# Designing a nanobody against a CZB domain-containing protein

The target is a CZB domain-containing protein from Rivihabitans pingtungensis.

Target sequence: MTGTIGAVSDASFLEAARLEHVVLKLEVYKACLGVSDKHAHDLSDHHQCRLGQWYERGRGQQFFAGHPRYKAIERPHAAMHDSARQALLAREAGDAAGVEQALSRMEDASREVMQLLAELETSAHA

Starting nanobody, numbered sequentially rather than by an antibody scheme: QVQLVESGGRLVQTGGSLRLSCAASGDLSNLLYMGWFRQAPGKEREFVAAIFSKRGIKYYADSVAGRFTISRDNAKNTVALQMNSLKPEDTAIYYCAAPISGSSGRFYRYWGQGTQVTVSS

Modelled complex:
């Protein structure tokens, strides 16, 4: 089933959402290096970021709720935010192996989210 | 325990290039990153560059981005800092750093003894 969206408006939003998550990852790496004061509680969860709000209550829910690529976003999106928080918790605990594991999960989840967003954006224009 | 030994610091002219090296030894399992900090006379030690061990992600301070390149030779457990387009403001003692895996709620860093870089006009 193909949903109709305001393609220019939704494409601009999806790009901003991608950039927000690139910034999230950069803040995690900066905190691991000790060049940022961010703690785990300073990071948004997946409900609070722009993508989460779009997905749960915004145009995403209104126009894409039945689309298979849309439904596939939630799990890796939640995993990305959860693993980012876990990396900072592990850093605060001095657990270097835990940080490494969480960063690996964060990057895997990030890759999946970015791929799904790109596929959804392409589908909306086709 | 980790030991870090810096080398390569010397006097160079403005606009010149220099390569620093840091050799790591000891228990290098769980080494999250290796990096460089520097301290100019009368100033606080500041971050320069780091490379994360498993993903190879590099991060640079804004003051050196585009001029310095960090790299790692895993076979030799060394990290290098290629410094190009040097300015007098880059004059400092350069310290190699790596985190301590500990339980204190904060990473503590192992430090080398430092290597002096002096950039003249």

All structures and effects on binding described here are predicted by computation, and none has been measured.

## CDR2 beside target Leu33

The first step, Y59V in CDR2, is far superior to the starting design by the score. The binder's Tyr59 lies against target Lys30 and Leu33, whereas valine meets target Tyr29 and Leu33. The nanobody shifts, and the backbone at its Ser53 and Lys54 forms hydrogen bonds to target Glu100. A compact hydrophobic side chain may let CDR2 settle more snugly. This design becomes the template, the base for further substitutions.

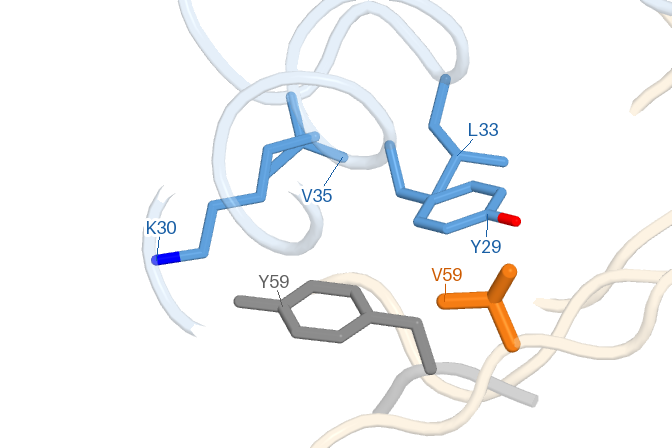
Y59V near target Tyr29, Lys30, Leu33 and Val35, with the old side chain in gray, the new one in orange and target residues in blue. Dashes in these pictures mark polar contacts in a single prediction; the discussion ignores those that don't recur across predictions.

## CDR3 and CDR1 along the target's loops

S101V, in CDR3, is inferior to the template. The binder's serine hydrogen-bonds to the backbone of target Gly94, but valine has no hydroxyl and can only rest against it. A backbone bond from binder Gly105 to Gly94 also disappears. This position probably prefers a side chain capable of polar contacts.

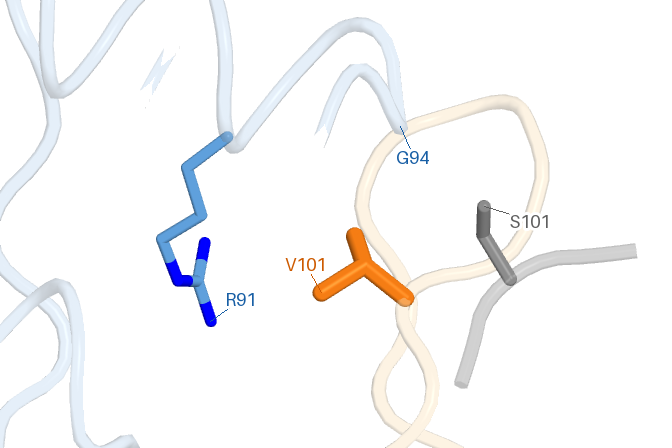
S101V with target Arg91 and Gly94.

In CDR1, Y33K proves far inferior by the score. The binder's Tyr33 presses against target Leu33 and hydrogen-bonds to its backbone. With lysine, no reliable binding arrangement is predicted, so there are no new contacts to compare. A flexible, charged chain is plausibly a poor stand-in for a ring beside a leucine.

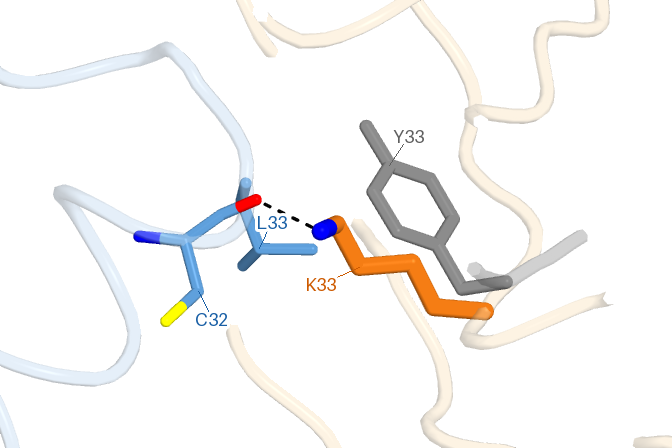
Y33K with target Cys32 and Leu33.

G105R leaves the score about level. This CDR3 position keeps its backbone hydrogen bond to target Gly94, and arginine adds one to the backbone of target Ala93. There is evidently room for a long side chain, but the extra bond brings no clear benefit, so the template keeps glycine.

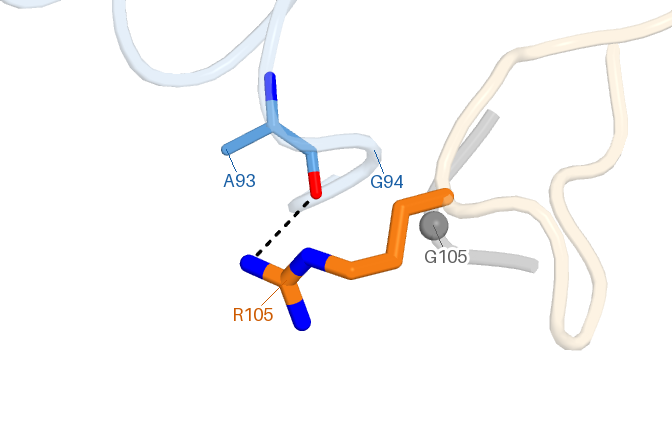
G105R with target Ala93 and Gly94.

The next step, Y33F, gives a design inferior to the template. Phenylalanine still lies on target Leu33 but lacks the hydroxyl to bond with its backbone. The nanobody moves, and its Leu32, Phe37 and Phe52 lose touch with target Ala96, Val35 and Glu100, respectively. The hydroxyl seems to help hold this arrangement in a way that a ring alone cannot.

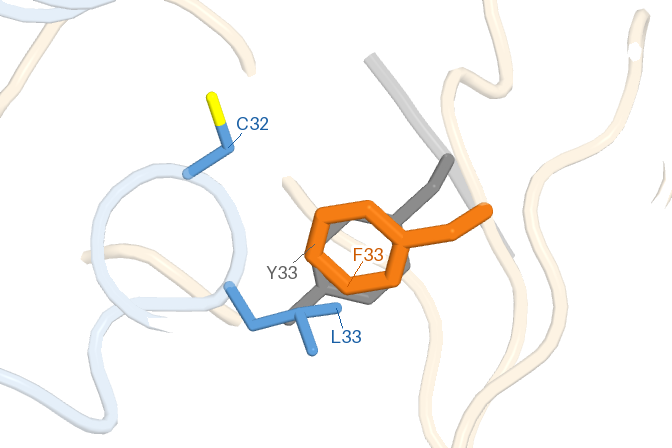
Y33F with target Cys32 and Leu33.

## CDR2 on the target's acidic helix

By the score, R55E is far inferior. The binder's Arg55 hydrogen-bonds to target Ser104 and, through its backbone, to target Glu100. Glutamate finds no lasting partner, the nanobody shifts, and hydrogen bonds from binder Tyr33 and Ser53 are lost too. This target helix carries Glu100, Glu107 and Asp108, so repulsion between negative charges is a likely cause.

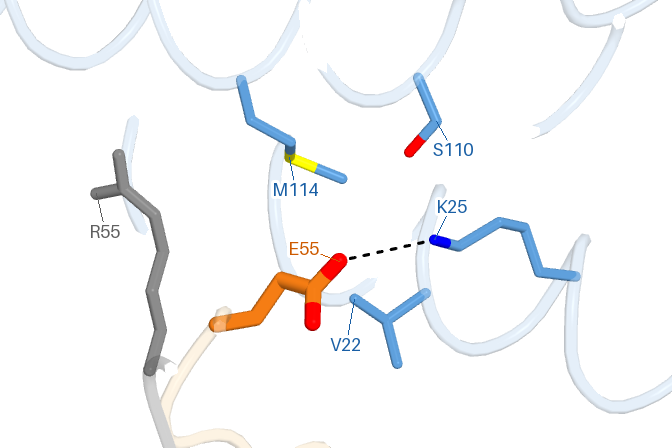
R55E, with the old binder laid onto the new pose, near target Val22, Lys25, Ser110 and Met114.

K54I+P99E comes out superior and becomes the template. In CDR2, isoleucine gives up lysine's contacts with target Glu100 and nestles against target Tyr29, Leu103 and Ser104, a largely hydrophobic patch. In CDR3, Pro99 has no consistent partner, while its replacement forms a salt bridge with target Arg91.

The nanobody also repositions: its Arg55 reaches target Glu107 and Asp108, and its Tyr33 loses the hydrogen bond to target Leu33, which is therefore not essential in every arrangement. Both substitutions make chemical sense, but this step cannot divide the credit.

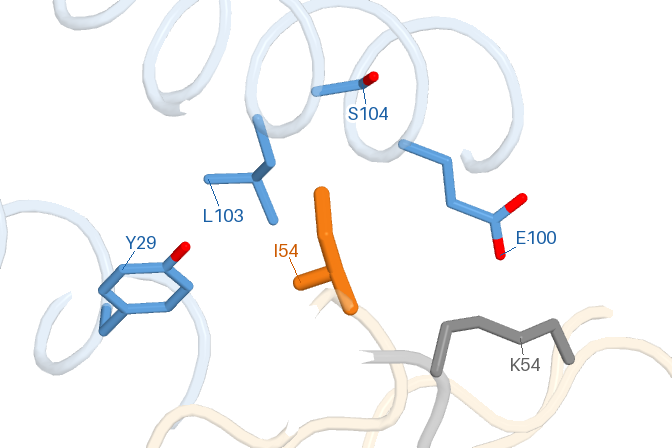
K54I, with the old binder laid onto the new pose, near target Tyr29, Glu100, Leu103 and Ser104.

The score rates I54K+G102T inferior to the new template. The restored lysine regains its backbone hydrogen bond to target Glu100 but lacks isoleucine's contacts with target Tyr29, Leu103 and Ser104. At binder position 102, neither glycine nor threonine holds a contact. Lost hydrophobic packing is the visible explanation, although threonine could also be altering the shape of CDR3.

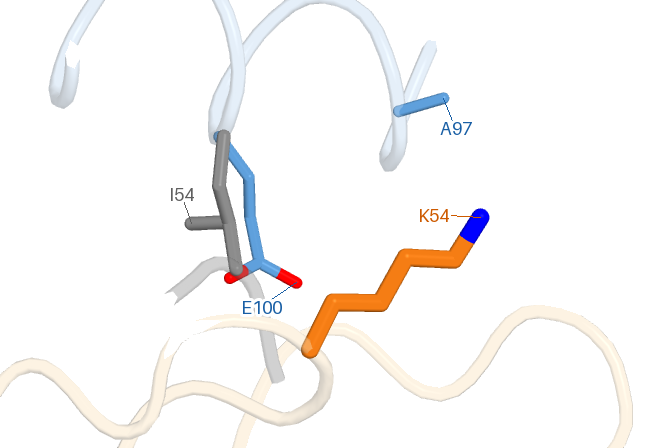
I54K, with the old binder laid onto the new pose, near target Ala97 and Glu100.

R55N is inferior by the score. The binder's arginine hydrogen-bonds to target Ser104, lies along Glu107 and forms a salt bridge with Asp108. Asparagine trades these for hydrogen bonds to target Tyr29 and Glu107, while binder Val59 loses contact with Tyr29. The shorter polar side chain may cover the helix less well.

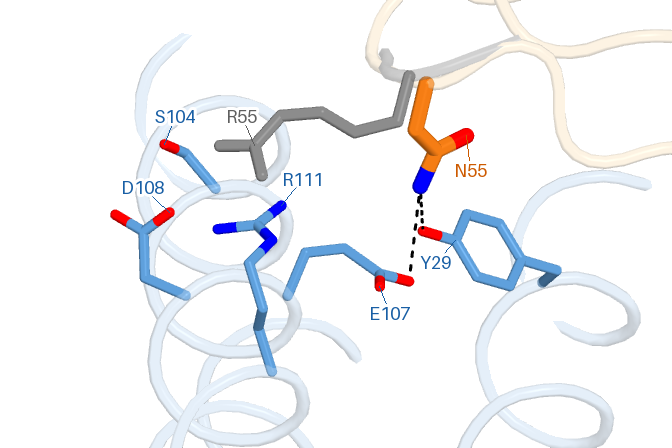
R55N with target Tyr29, Ser104, Glu107, Asp108 and Arg111.

With R55M, the design is on a par with the template. Methionine makes neither the hydrogen bond nor the salt bridge, yet still lies along target Glu107, and binder Val59 picks up target Leu26. Covering this surface may thus matter as much as carrying a positive charge. The template retains arginine.

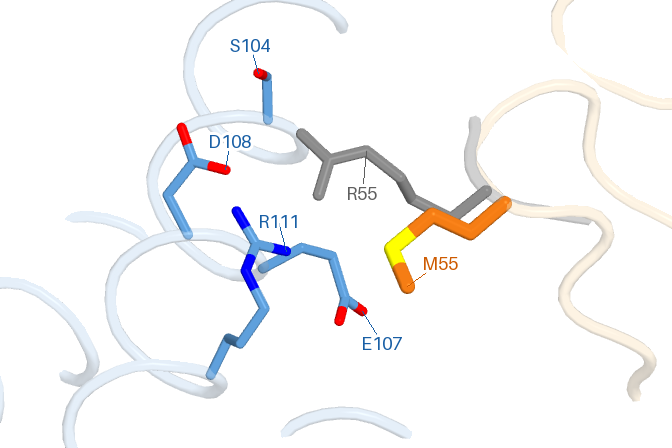
R55M with target Ser104, Glu107, Asp108 and Arg111.

## CDR3 between target Arg91 and Glu100

G105Q makes no clear difference to the score. In this template, binder Gly105 shares a backbone hydrogen bond with target Ala96, whereas glutamine only grazes target Ala93 and Gly94. As with arginine earlier, the position appears tolerant, and glycine stays.

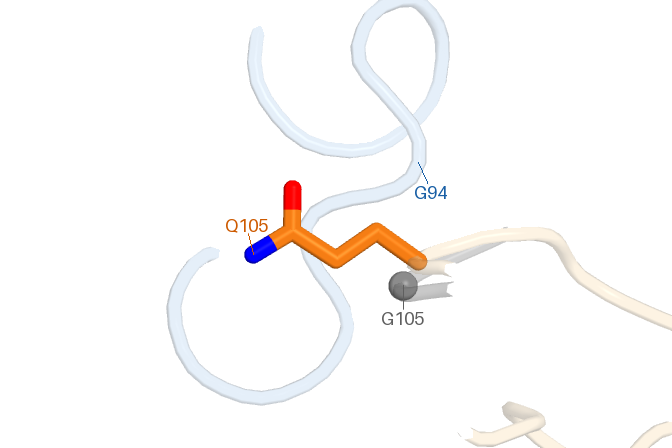
G105Q, with the old binder laid onto the new pose, near target Gly94.

F107W also scores about the same as the template and is not carried forward. Tryptophan keeps phenylalanine's contacts with target Ala96 and Val99, extends to target Arg91 and Gly94, and hydrogen-bonds to the Arg91 backbone. Meanwhile, binder Gly105 loses its bond to Ala96 and binder Arg55 comes off target Glu107. The gains and losses may cancel.

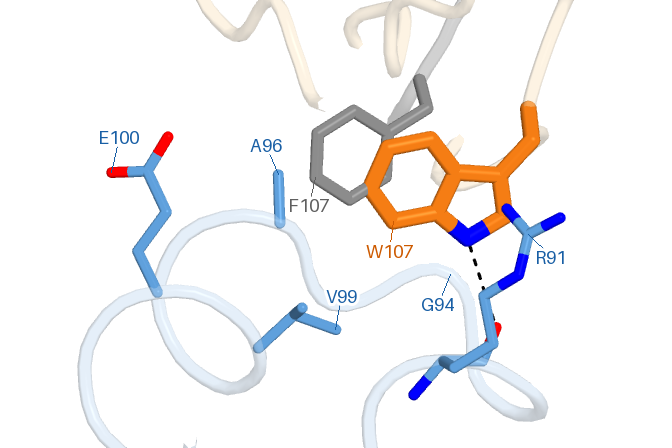
F107W with target Arg91, Gly94, Ala96, Val99 and Glu100.

S101R yields a design that is superior by the score, and it becomes the template. Serine now only brushes target Ala96, but arginine stretches across target Ala96 and Ala97 to form a salt bridge with Glu100. Binder Arg106 and Phe107 gain contacts with target Gly94 and Glu100, respectively. Unlike the valine tried here before, arginine offers both a long stem for the alanines and a charged tip for the acid, which probably explains the gain.

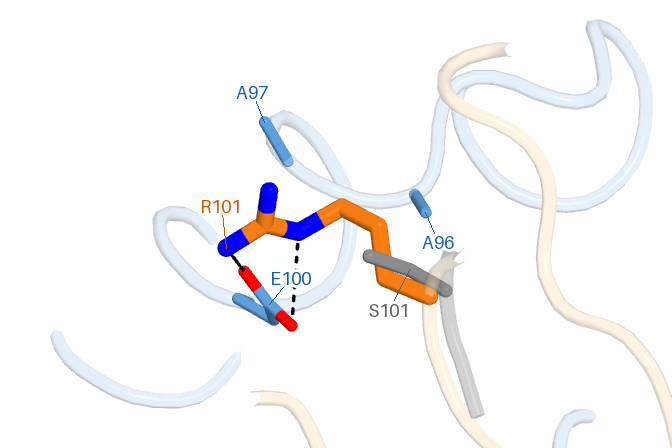
S101R with target Ala96, Ala97 and Glu100.

After E99D, the score is essentially unchanged. The binder's shorter aspartate loses the salt bridge to target Arg91 and makes only glancing contact with target Cys32. That bridge therefore seems to contribute little by itself, though a nearby negative charge might still help. Glutamate remains in the template.

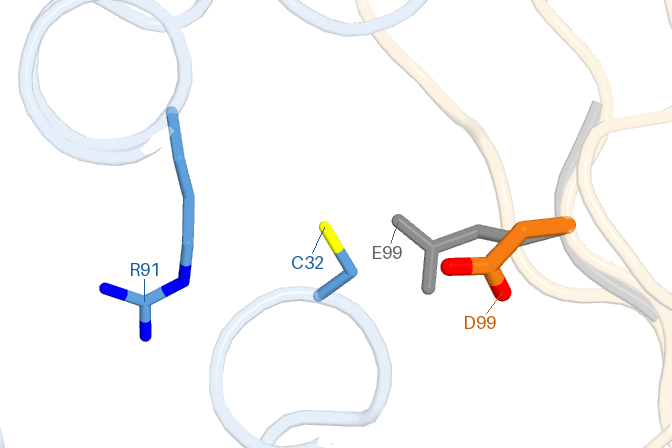
E99D with target Cys32 and Arg91.

## CDR2 and its neighbors across the target's helices

I57Y is neither superior nor inferior to the template. Isoleucine in CDR2 spans target Tyr29 and Glu107, while tyrosine lies against Tyr29 and target Leu26 and hydrogen-bonds to the Leu26 backbone. Binder Arg55 loses its salt bridge and binder Val59 leaves Tyr29, perhaps offsetting the new contacts. Isoleucine is kept.

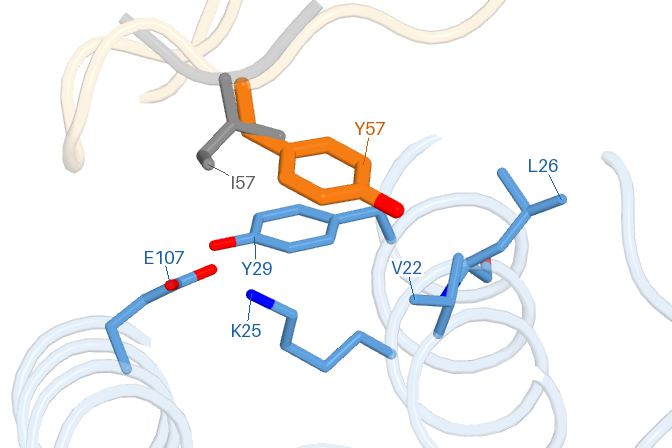
I57Y with target Val22, Lys25, Leu26, Tyr29 and Glu107.

The score stays roughly even with R55H. The binder's arginine pairs with target Asp108 but also sits near the positive charge of target Arg111. Histidine gives up both the attraction and the possible repulsion, and rests on target Glu107 as methionine does. It is tolerated but not adopted.

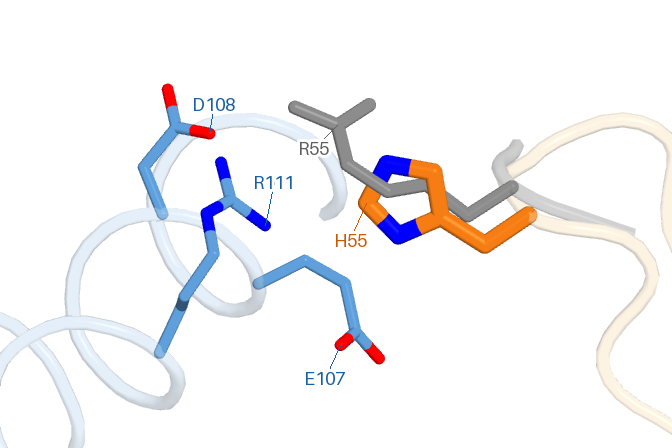
R55H with target Glu107, Asp108 and Arg111.

Y33L+I57W is far inferior by the score. The new leucine in CDR1 still touches target Leu33, and tryptophan at binder position 57 keeps target Tyr29 while exchanging Glu107 for target Lys25. Binder Phe107 leaves target Glu100 and gains target Arg91, Gly94 and Asp95. These contacts do not readily explain so large a drop. Earlier replacements of binder Tyr33 make that substitution a suspect, but the bulky tryptophan could share responsibility.

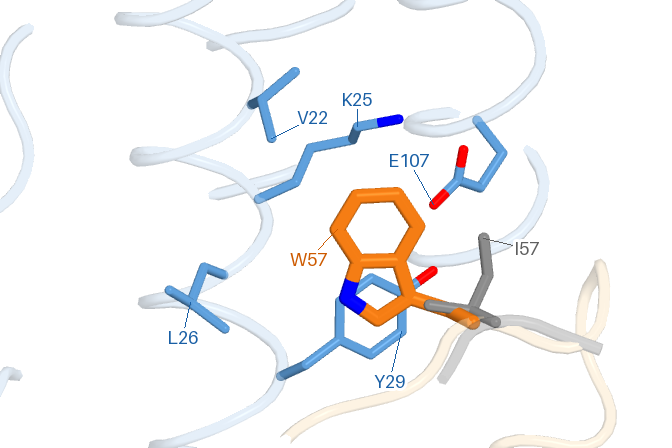
I57W with target Val22, Lys25, Leu26, Tyr29 and Glu107.

V59F+R106G ends up far inferior to the template. Phenylalanine keeps target Leu26 and Leu33 but swaps Tyr29 for Lys30, echoing the original tyrosine. In CDR3, glycine retains little of arginine's contact with target Gly94, and binder Arg101 loses its salt bridge to target Glu100. An oversized ring, a more flexible CDR3 or both could be responsible.

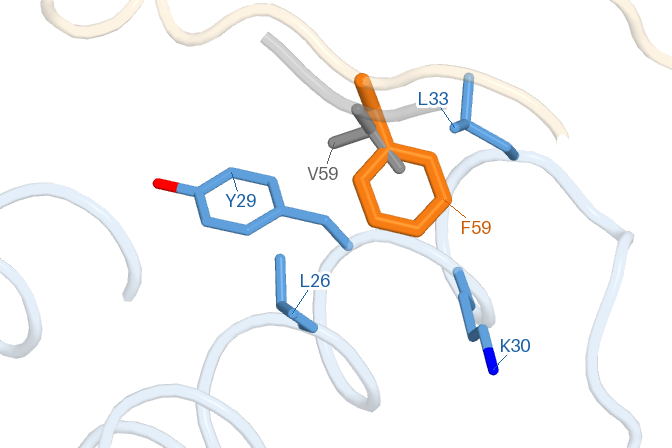
V59F with target Leu26, Tyr29, Lys30 and Leu33.

## The whole interface

The best design overall carries K54I+Y59V+P99E+S101R. It is far superior to the starting nanobody by the score, and its interface is predicted with confidence.

Final sequence: QVQLVESGGRLVQTGGSLRLSCAASGDLSNLLYMGWFRQAPGKEREFVAAIFSIRGIKVYADSVAGRFTISRDNAKNTVALQMNSLKPEDTAIYYCAAEIRGSSGRFYRYWGQGTQVTVSS

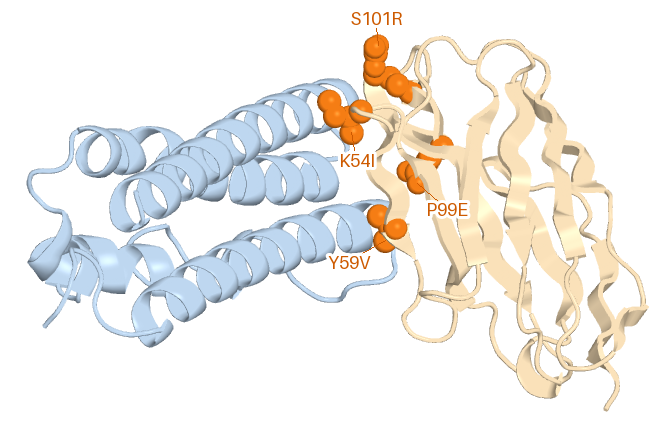
The final complex, with the target in pale blue, the binder in pale orange and side chains that differ from the start as orange spheres.

The predictions favor a hydrophobic center around target Tyr29 and Leu33. Binder Tyr33, Phe47, Ala50, Phe52 and Val59 gather around Leu33, while binder Ile54 and Ile57 help cover Tyr29. Position 33 does best as tyrosine, and position 59 as a compact valine. Isoleucine appears to suit position 54, although it is never tested alone.

In CDR3, they favor arginine at position 101, crossing target Ala96 and Ala97 to reach Glu100, and an aromatic ring at 107 over target Ala96 and Val99. Either acid serves at binder position 99, and position 105 accepts glycine, arginine or glutamine. In CDR2, position 55 does about equally well with arginine, methionine or histidine against the target's acidic helix.

The choices to avoid, by these predictions, are glutamate or asparagine at binder position 55, valine at 101 and replacing Tyr33. A large ring at 59 and glycine at 106 also warrant caution, though the evidence against that glycine comes only from a paired substitution.